The target was a DUF3168 domain-containing protein from Lysobacter. Its site was a β-sheet face of mixed polar and hydrophobic side chains, bordered by loops.

Target sequence: MADTPIPWAILQAIQARLQVISIANGYHTDAGEDVRIEPSKTDSDAPLITIYSGSIVGDNERVRGQREFALIIEAQVPVGFDNAHALVVAMTDDIEAALDQWLPLPGALPLHWLEAVYLDRPEGMPVMASQSMLRTGYRR

Starting nanobody: QVQLQESGGGLVQPGGSLRLSCAASGSIFGHMYLGWYRQPPGKQREWVATIFTDGSTFYADSVKGRFAISRDNAKNTVYLQMNDLKPEDTAVYYCNAQGLFFNSWGQGTQVTVSS

The two are predicted to dock like this:
């Protein structure tokens, strides 16, 4: 069986880590109930976390085989949910708390939280959303 | 930085169709929230449609069932297919992209629905 590509193993580790987000585990939300790695057509009426790979960049030859891996964590909340704005803010905070400085694999770098944005929601759009950018690194 | 350029506007009779295009420059197109807005004559800009990074689509009530938003990540382009056009659809249509580090707007394309 071929080894799992390192970026995919990192995404899987992040998915498993985000799945620990629950009120029972001391977080603000239960957002860990639905964490997806791949884009899918949403039909969800519930809060959702989605993980996107962003980019992989070589490190200017300072360290042979070193790769910088940037990724995006998206939180979505349907606006019919009670306190949807507060919930998307709390989910975004939980994502930072779970991932910042967290080591996804032995030999990778701890995740470094860079930025989060709450996306503007036009009047009438039925979803609140945020995106958080994180970065890690690994050697090939 | 994301740069947006709309095209496809024009004059059309009621009941007709148009397809608007918005070409985006940038390497992160698939991570953008892409939307269409319009500004009718003498009115404020209003939201028309949005497509999320996961491909989910959302529409204003006034256009549901008549308009369809879609994206082609290979071409860095978002589309608005506008069917069964009505005089009240007359407006300048603007493309919008939102993501980390930016909230960008195109210059707009005129759509006129008139007999």
């Amino acid at each position: 069986m071929a080894d799992t590509p390192i970026p995919w193993a990192i995404l899987q580790a992040i998915q498993a880590r985000l799945q620990v987000i629950s009120i029972a585990n001391g977080y603000h939300t239960d957002a860990g109930e639905d964490v997806r790695i791949e884009p899918s057509k949403t039909d969800s009426d519930a809060p959702l976390i989605t993980i996107y790979s962003g980019s992989i960049v070589g490190d200017n030859e300072r360290v042979r085989g070193q790769r910088e891996f940037a990724l995006i964590i998206e939180a979505q909340v349907p606006v019919g949910f009670d306190n949807a704005h507060a919930l998307v803010v709390a989910m975004t905070d939980d994502i930072e708390a779970a991932l910042d400085q967290w080591l996804p694999l032995p030999g990778a770098l701890p995740l470094h939280w860079l930025e989060a944005v709450y996306l503007d929601r036009p009047e009438g759009m039925p979803v609140m959303a945020s995106q958080s950018m994180l970065r890690t690194g690994y050697r090939r | 930085q994301v740069q947006l350029q709309e095209s496809g506007g024009g004059l059309v009779q009621p009941g007709g169709s148009l397809r608007l295009s918005c070409a985006a420059s940038g390497s992160i197109f698939g991570h953008m929230y892409l939307g269409w807005y319009r500004q009718p004559p003498g009115k404020q800009r209003e939201w028309v449609a949005t497509i999320f990074t996961d491909g989910s689509t959302f529409y204003a009530d006034s256009v549901k069932g008549r308009f369809a938003i879609s994206r082609d990540n290979a071409k860095n382009t978002v589309y608005l297919q506008m069917n069964d056009l009505k005089p009240e659809d007359t407006a300048v249509y603007y493309c919008n992209a939102q993501g980390l580090f930016f909230n960008s707007w195109g210059q707009g394309t005129q759509v006129t629905v008139s007999s």

All structures and binding outcomes here were predicted computationally, not measured. Numbering is sequential along each chain and follows no antibody scheme. Mutations always refer to the nanobody, whose starting sequence was the first baseline.

## Mutant 1: p.His31Tyr + p.Gln98Tyr

His31 in CDR1 lay against target Tyr52 and Ile72 and hydrogen-bonded to the target's Ser53 backbone. Gln98 in CDR3 bonded to the backbone of target Asp120. Computed binding went down sharply. No reliable pose emerged, leaving the cause unclear.

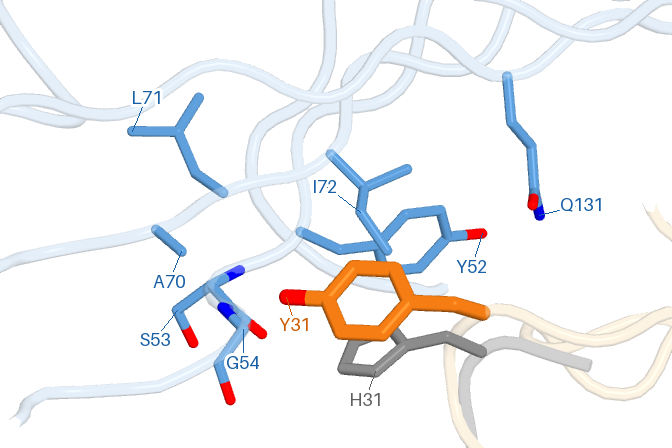
p.His31Tyr overlaid on the baseline pose, with the old side chain gray, the new one orange and target residues, including Tyr52, Ser53 and Ile72, blue. Only one of the repeated predictions is pictured each time, with dashes for its possible hydrogen bonds; the text counts only contacts that most of the models share.

## Mutant 2: p.Phe52Asn + p.Ser56Asn

In CDR2, Phe52 touched target Gln76, Met125 and Val127, while Ser56 hydrogen-bonded to the backbone of target Thr42. Predicted affinity was higher, and this became the baseline.

Asn52 hydrogen-bonded to target Gln76, and Asn56 rested against target Lys41. Nanobody Tyr33 also reached target Met125, and nanobody Asp54 gained a bond to target Tyr52. An amide may have suited Gln76 better than a phenyl ring, but neither mutation was tested alone.

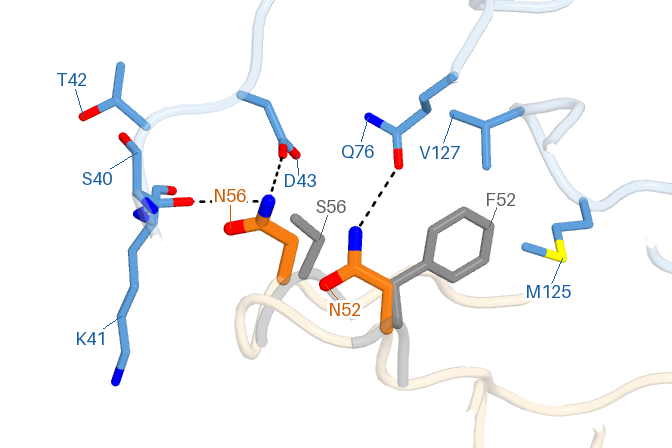
p.Phe52Asn + p.Ser56Asn with target Lys41, Thr42, Gln76 and Met125.

## Mutant 3: p.Tyr33Phe + p.Phe58Tyr

Tyr33 in CDR1 hydrogen-bonded to target Glu74 and Gln76, and Phe58 in CDR2 covered target Met125, Pro126 and Val127. The pair was expected to hurt binding badly, and the complex could not be modelled confidently. Losing the hydroxyl that served both polar partners was a plausible cause.

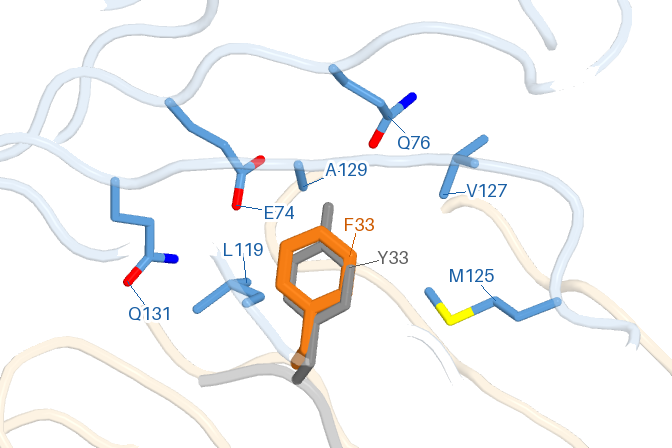
p.Tyr33Phe with target Glu74, Gln76 and Leu119.

## Mutant 4: p.Thr53Asp + p.Asn56Gly

Thr53 in CDR2 hydrogen-bonded to target Tyr52 and Glu74, and Asn56 touched target Lys41. Predicted affinity was far lower, with no dependable pose. The new carboxylate may have repelled Glu74, or glycine may have loosened the loop.

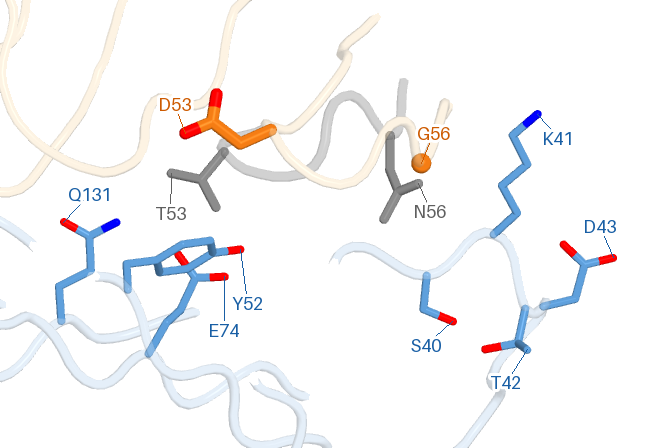
p.Thr53Asp + p.Asn56Gly with target Lys41, Tyr52 and Glu74.

## Mutant 5: p.Thr50Trp + p.Gln98Tyr

Thr50 in CDR2 contacted target Met125, while Gln98 lay along target Leu119 and Asp120. Computed binding dropped steeply, and the nanobody's placement was uncertain. Either large ring could have crowded this target loop.

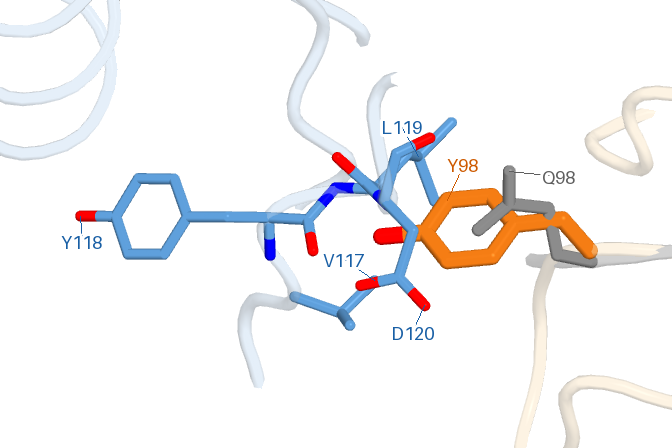
p.Gln98Tyr overlaid on the baseline pose, near target Leu119 and Asp120.

## Mutant 6: p.Asn103Gly

Asn103 in CDR3 hydrogen-bonded to target Asp120. Predicted affinity was essentially unchanged, so the baseline kept Asn103. Glycine made no lasting target contact, suggesting that the bond contributed little, as is common when water can substitute.

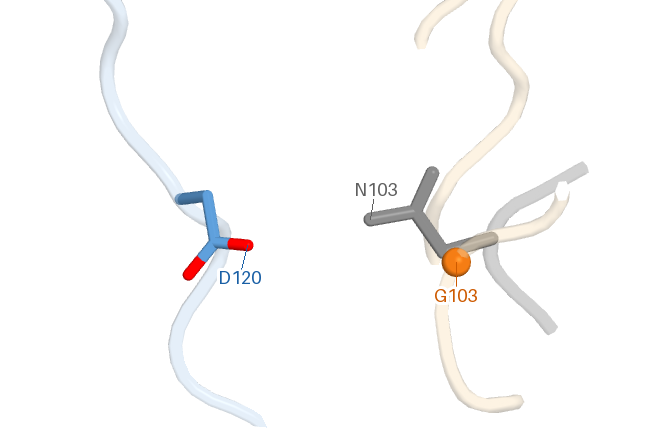
p.Asn103Gly with target Asp120.

## Mutant 7: p.Asp54Tyr

Asp54 in CDR2 hydrogen-bonded to target Tyr52. Computed binding stayed about level, and the mutation was not kept. Tyr54 touched target Pro39, Thr42, Leu48 and Thr50, bonded to target Gln76, and paired backbone to backbone with target Lys41. These contacts may only have offset the lost bond.

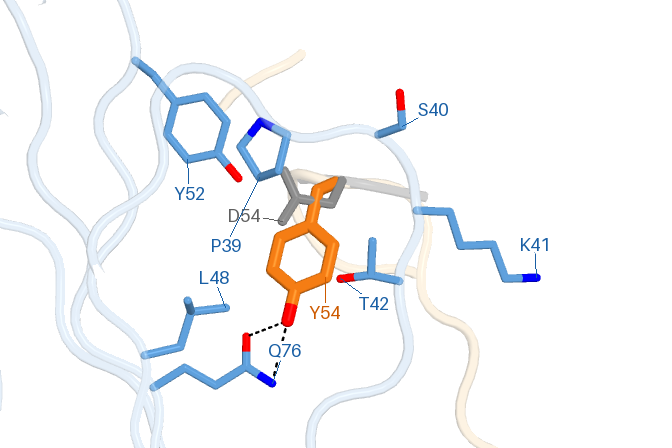
p.Asp54Tyr with target Pro39, Lys41, Leu48, Tyr52 and Gln76.

## Mutant 8: p.Tyr33Trp

Besides bonding to target Glu74 and Gln76, Tyr33 sat against target Leu119, Met125 and Ala129. The mutation was expected to enhance affinity greatly and joined the baseline.

Trp33 kept a hydrogen bond to target Glu74 and lay across target Gln76, Leu119, Val127 and Ala129. The indole probably covered this mixed surface more fully while still offering a hydrogen-bond donor. That apparently outweighed losing both the Gln76 bond and the bond from nanobody Thr53 to target Tyr52.

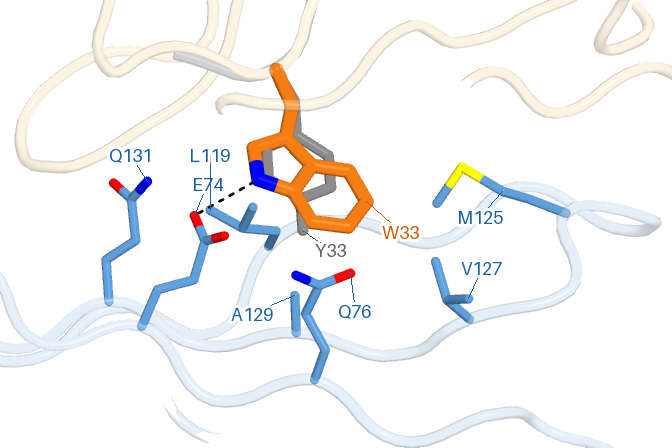
p.Tyr33Trp with target Glu74, Gln76, Leu119, Val127 and Ala129.

## Mutant 9: p.Leu100Ala

Leu100 in CDR3 nestled in a target patch that included Ile72, Val117 and Met133. Predicted affinity was lower. Ala100 retained only the backbone hydrogen bond to target Gln131, so lost hydrophobic packing was the likely cost.

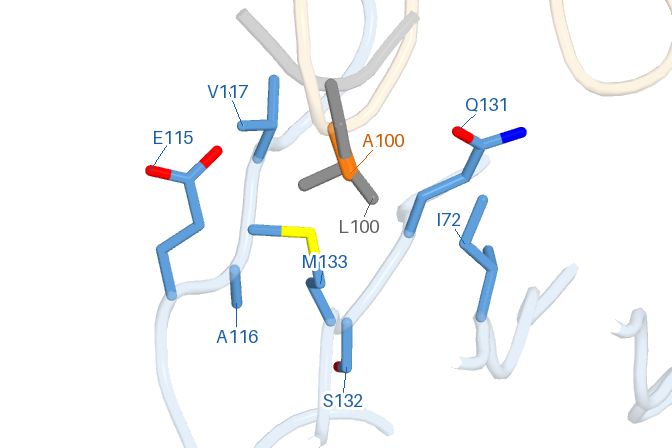
p.Leu100Ala with target Ile72, Val117, Gln131 and Met133.

## Mutant 10: p.His31Ile + p.Gln98Leu

His31 and Gln98 hydrogen-bonded to the target backbone at Ser53 and Asp120, respectively. Computed binding went far down. Both replacements kept their packing partners but lost those bonds, and nanobody Leu100 lost contact with target Ile72 and Glu115. Nonpolar side chains probably left the backbone groups unsatisfied.

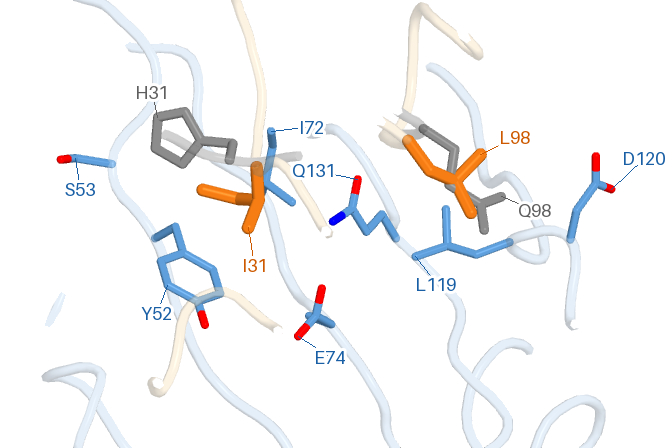
p.His31Ile + p.Gln98Leu with target Tyr52, Ser53, Leu119 and Asp120.

## Mutant 11: p.Asp54Thr + p.Gln98Leu

Asp54 touched target Pro39 and bonded to target Tyr52, while Gln98 held the backbone of target Asp120. The pair was expected to reduce affinity. Thr54 traded those contacts for a backbone bond to target Lys41, and Leu98 stayed against the target without hydrogen bonding. Either lost bond could have mattered, although nanobody Thr53 regained its bond to target Tyr52.

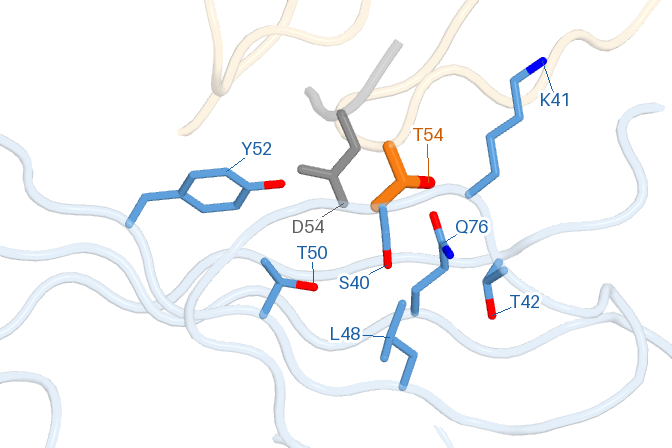
p.Asp54Thr with target Lys41 and Tyr52.

## Mutant 12: p.Phe58Asn + p.Asn103Asp

Phe58 rested on target Pro126 and Val127, and Asn103 bonded to target Asp120. Predicted affinity was much lower, and no trustworthy pose resulted. Lost aromatic packing and repulsion from Asp120 were both plausible causes.

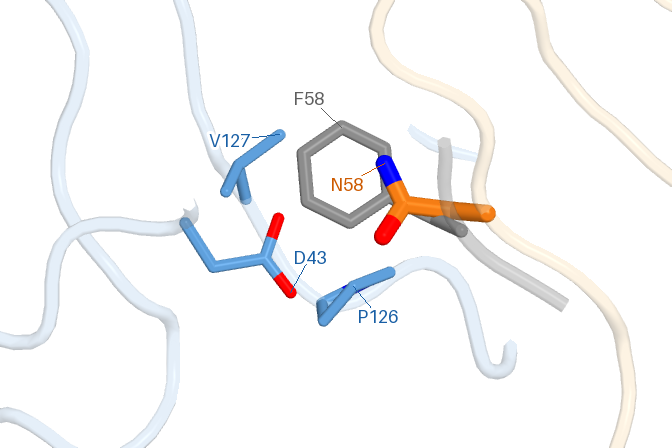
p.Phe58Asn with target Asp43, Pro126 and Val127.

## Mutant 13: p.Asp54Thr + p.Phe58Tyr

Asp54 contacted target Pro39 and Tyr52, and Phe58 contacted target Pro126 and Val127. Computed binding hardly moved, and the baseline stood. Both replacements preserved that packing, though Thr54 lacked the bond to target Tyr52. This tolerance pointed to p.Gln98Leu as the likelier problem in mutant 11 and, on an earlier baseline, p.Tyr33Phe in mutant 3.

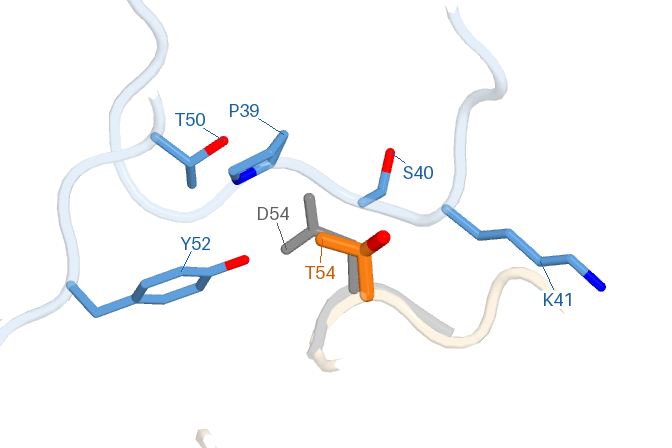
p.Asp54Thr with target Pro39 and Tyr52.

## Mutant 14: p.Thr50Ala + p.Asp54Phe

Nanobody Thr50 leaned on target Met125, and Asp54 bonded to target Tyr52. These mutations were expected to hurt binding severely. Ala50 only grazed Met125, while Phe54 met target Pro39, Leu48 and Thr50. Since position 54 had earlier tolerated tyrosine, suspicion fell on the shortened residue 50, although it was not tested alone.

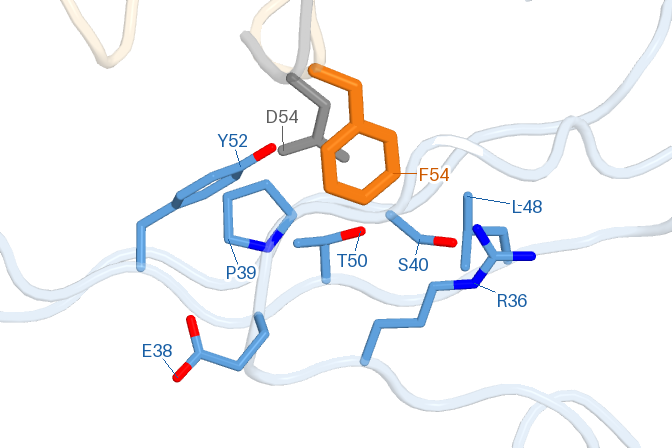
p.Asp54Phe with target Pro39, Leu48, Thr50 and Tyr52.

## Mutant 15: p.Leu100Tyr + p.Asn103His

Leu100 occupied the patch around target Ile72, and Asn103 bonded to target Asp120. Computed binding went down. Tyr100 gained a hydrogen bond to target Glu115 but lost contact with target Ile72, Ala116 and Ser132. His103 touched target Asp120 without bonding. Given that position 103 had tolerated glycine, a poorer fit of the flat ring at 100 seemed the likelier cause.

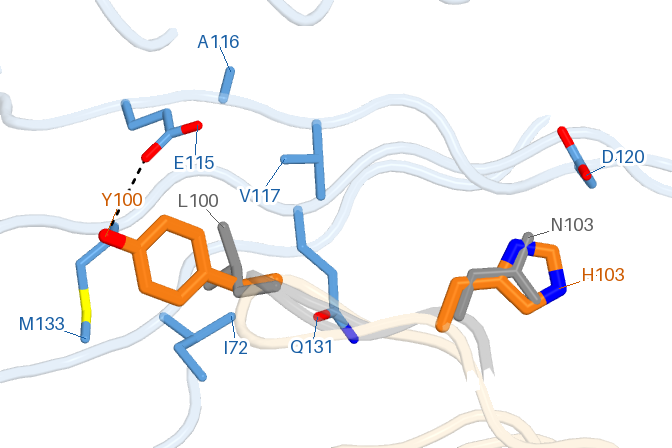
p.Leu100Tyr + p.Asn103His with target Ile72, Glu115, Asp120 and Met133.

## Final design

The best design was mutant 8, carrying p.Tyr33Trp + p.Phe52Asn + p.Ser56Asn. Its predicted affinity was far higher than the starting nanobody's, and its interface was modelled with moderate confidence.

Final sequence: QVQLQESGGGLVQPGGSLRLSCAASGSIFGHMWLGWYRQPPGKQREWVATINTDGNTFYADSVKGRFAISRDNAKNTVYLQMNDLKPEDTAVYYCNAQGLFFNSWGQGTQVTVSS

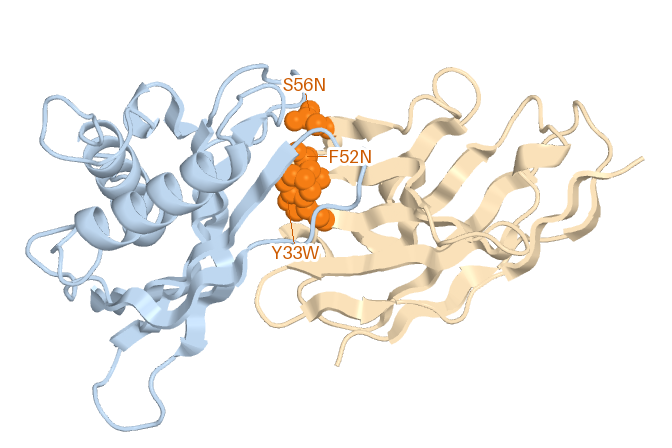
The final complex, with the target pale blue, the nanobody pale orange and the mutated side chains as orange spheres.

## What the predictions favored

The clearest preference was tryptophan at nanobody position 33, covering the sheet while bonding to target Glu74. Asn52 and Asn56 were favored as a pair, and leucine at 100 suited the hydrophobic patch. Paired mutations suggested keeping His31 and Gln98 for bonds to the target backbone, Thr50 against target Met125, Thr53 beside target Glu74, and an aromatic ring at 58. Framework Tyr37 and Trp47 touched target Pro122 but were never varied.

Nanobody positions 54 and 103 tolerated some substitutions without predicted gain. The predictions argued against shrinking Leu100 and, less directly, against removing hydrogen-bonding groups at 31, 33 or 98, adding bulky rings at 50 or 98, and placing acidic side chains beside target Glu74 or Asp120.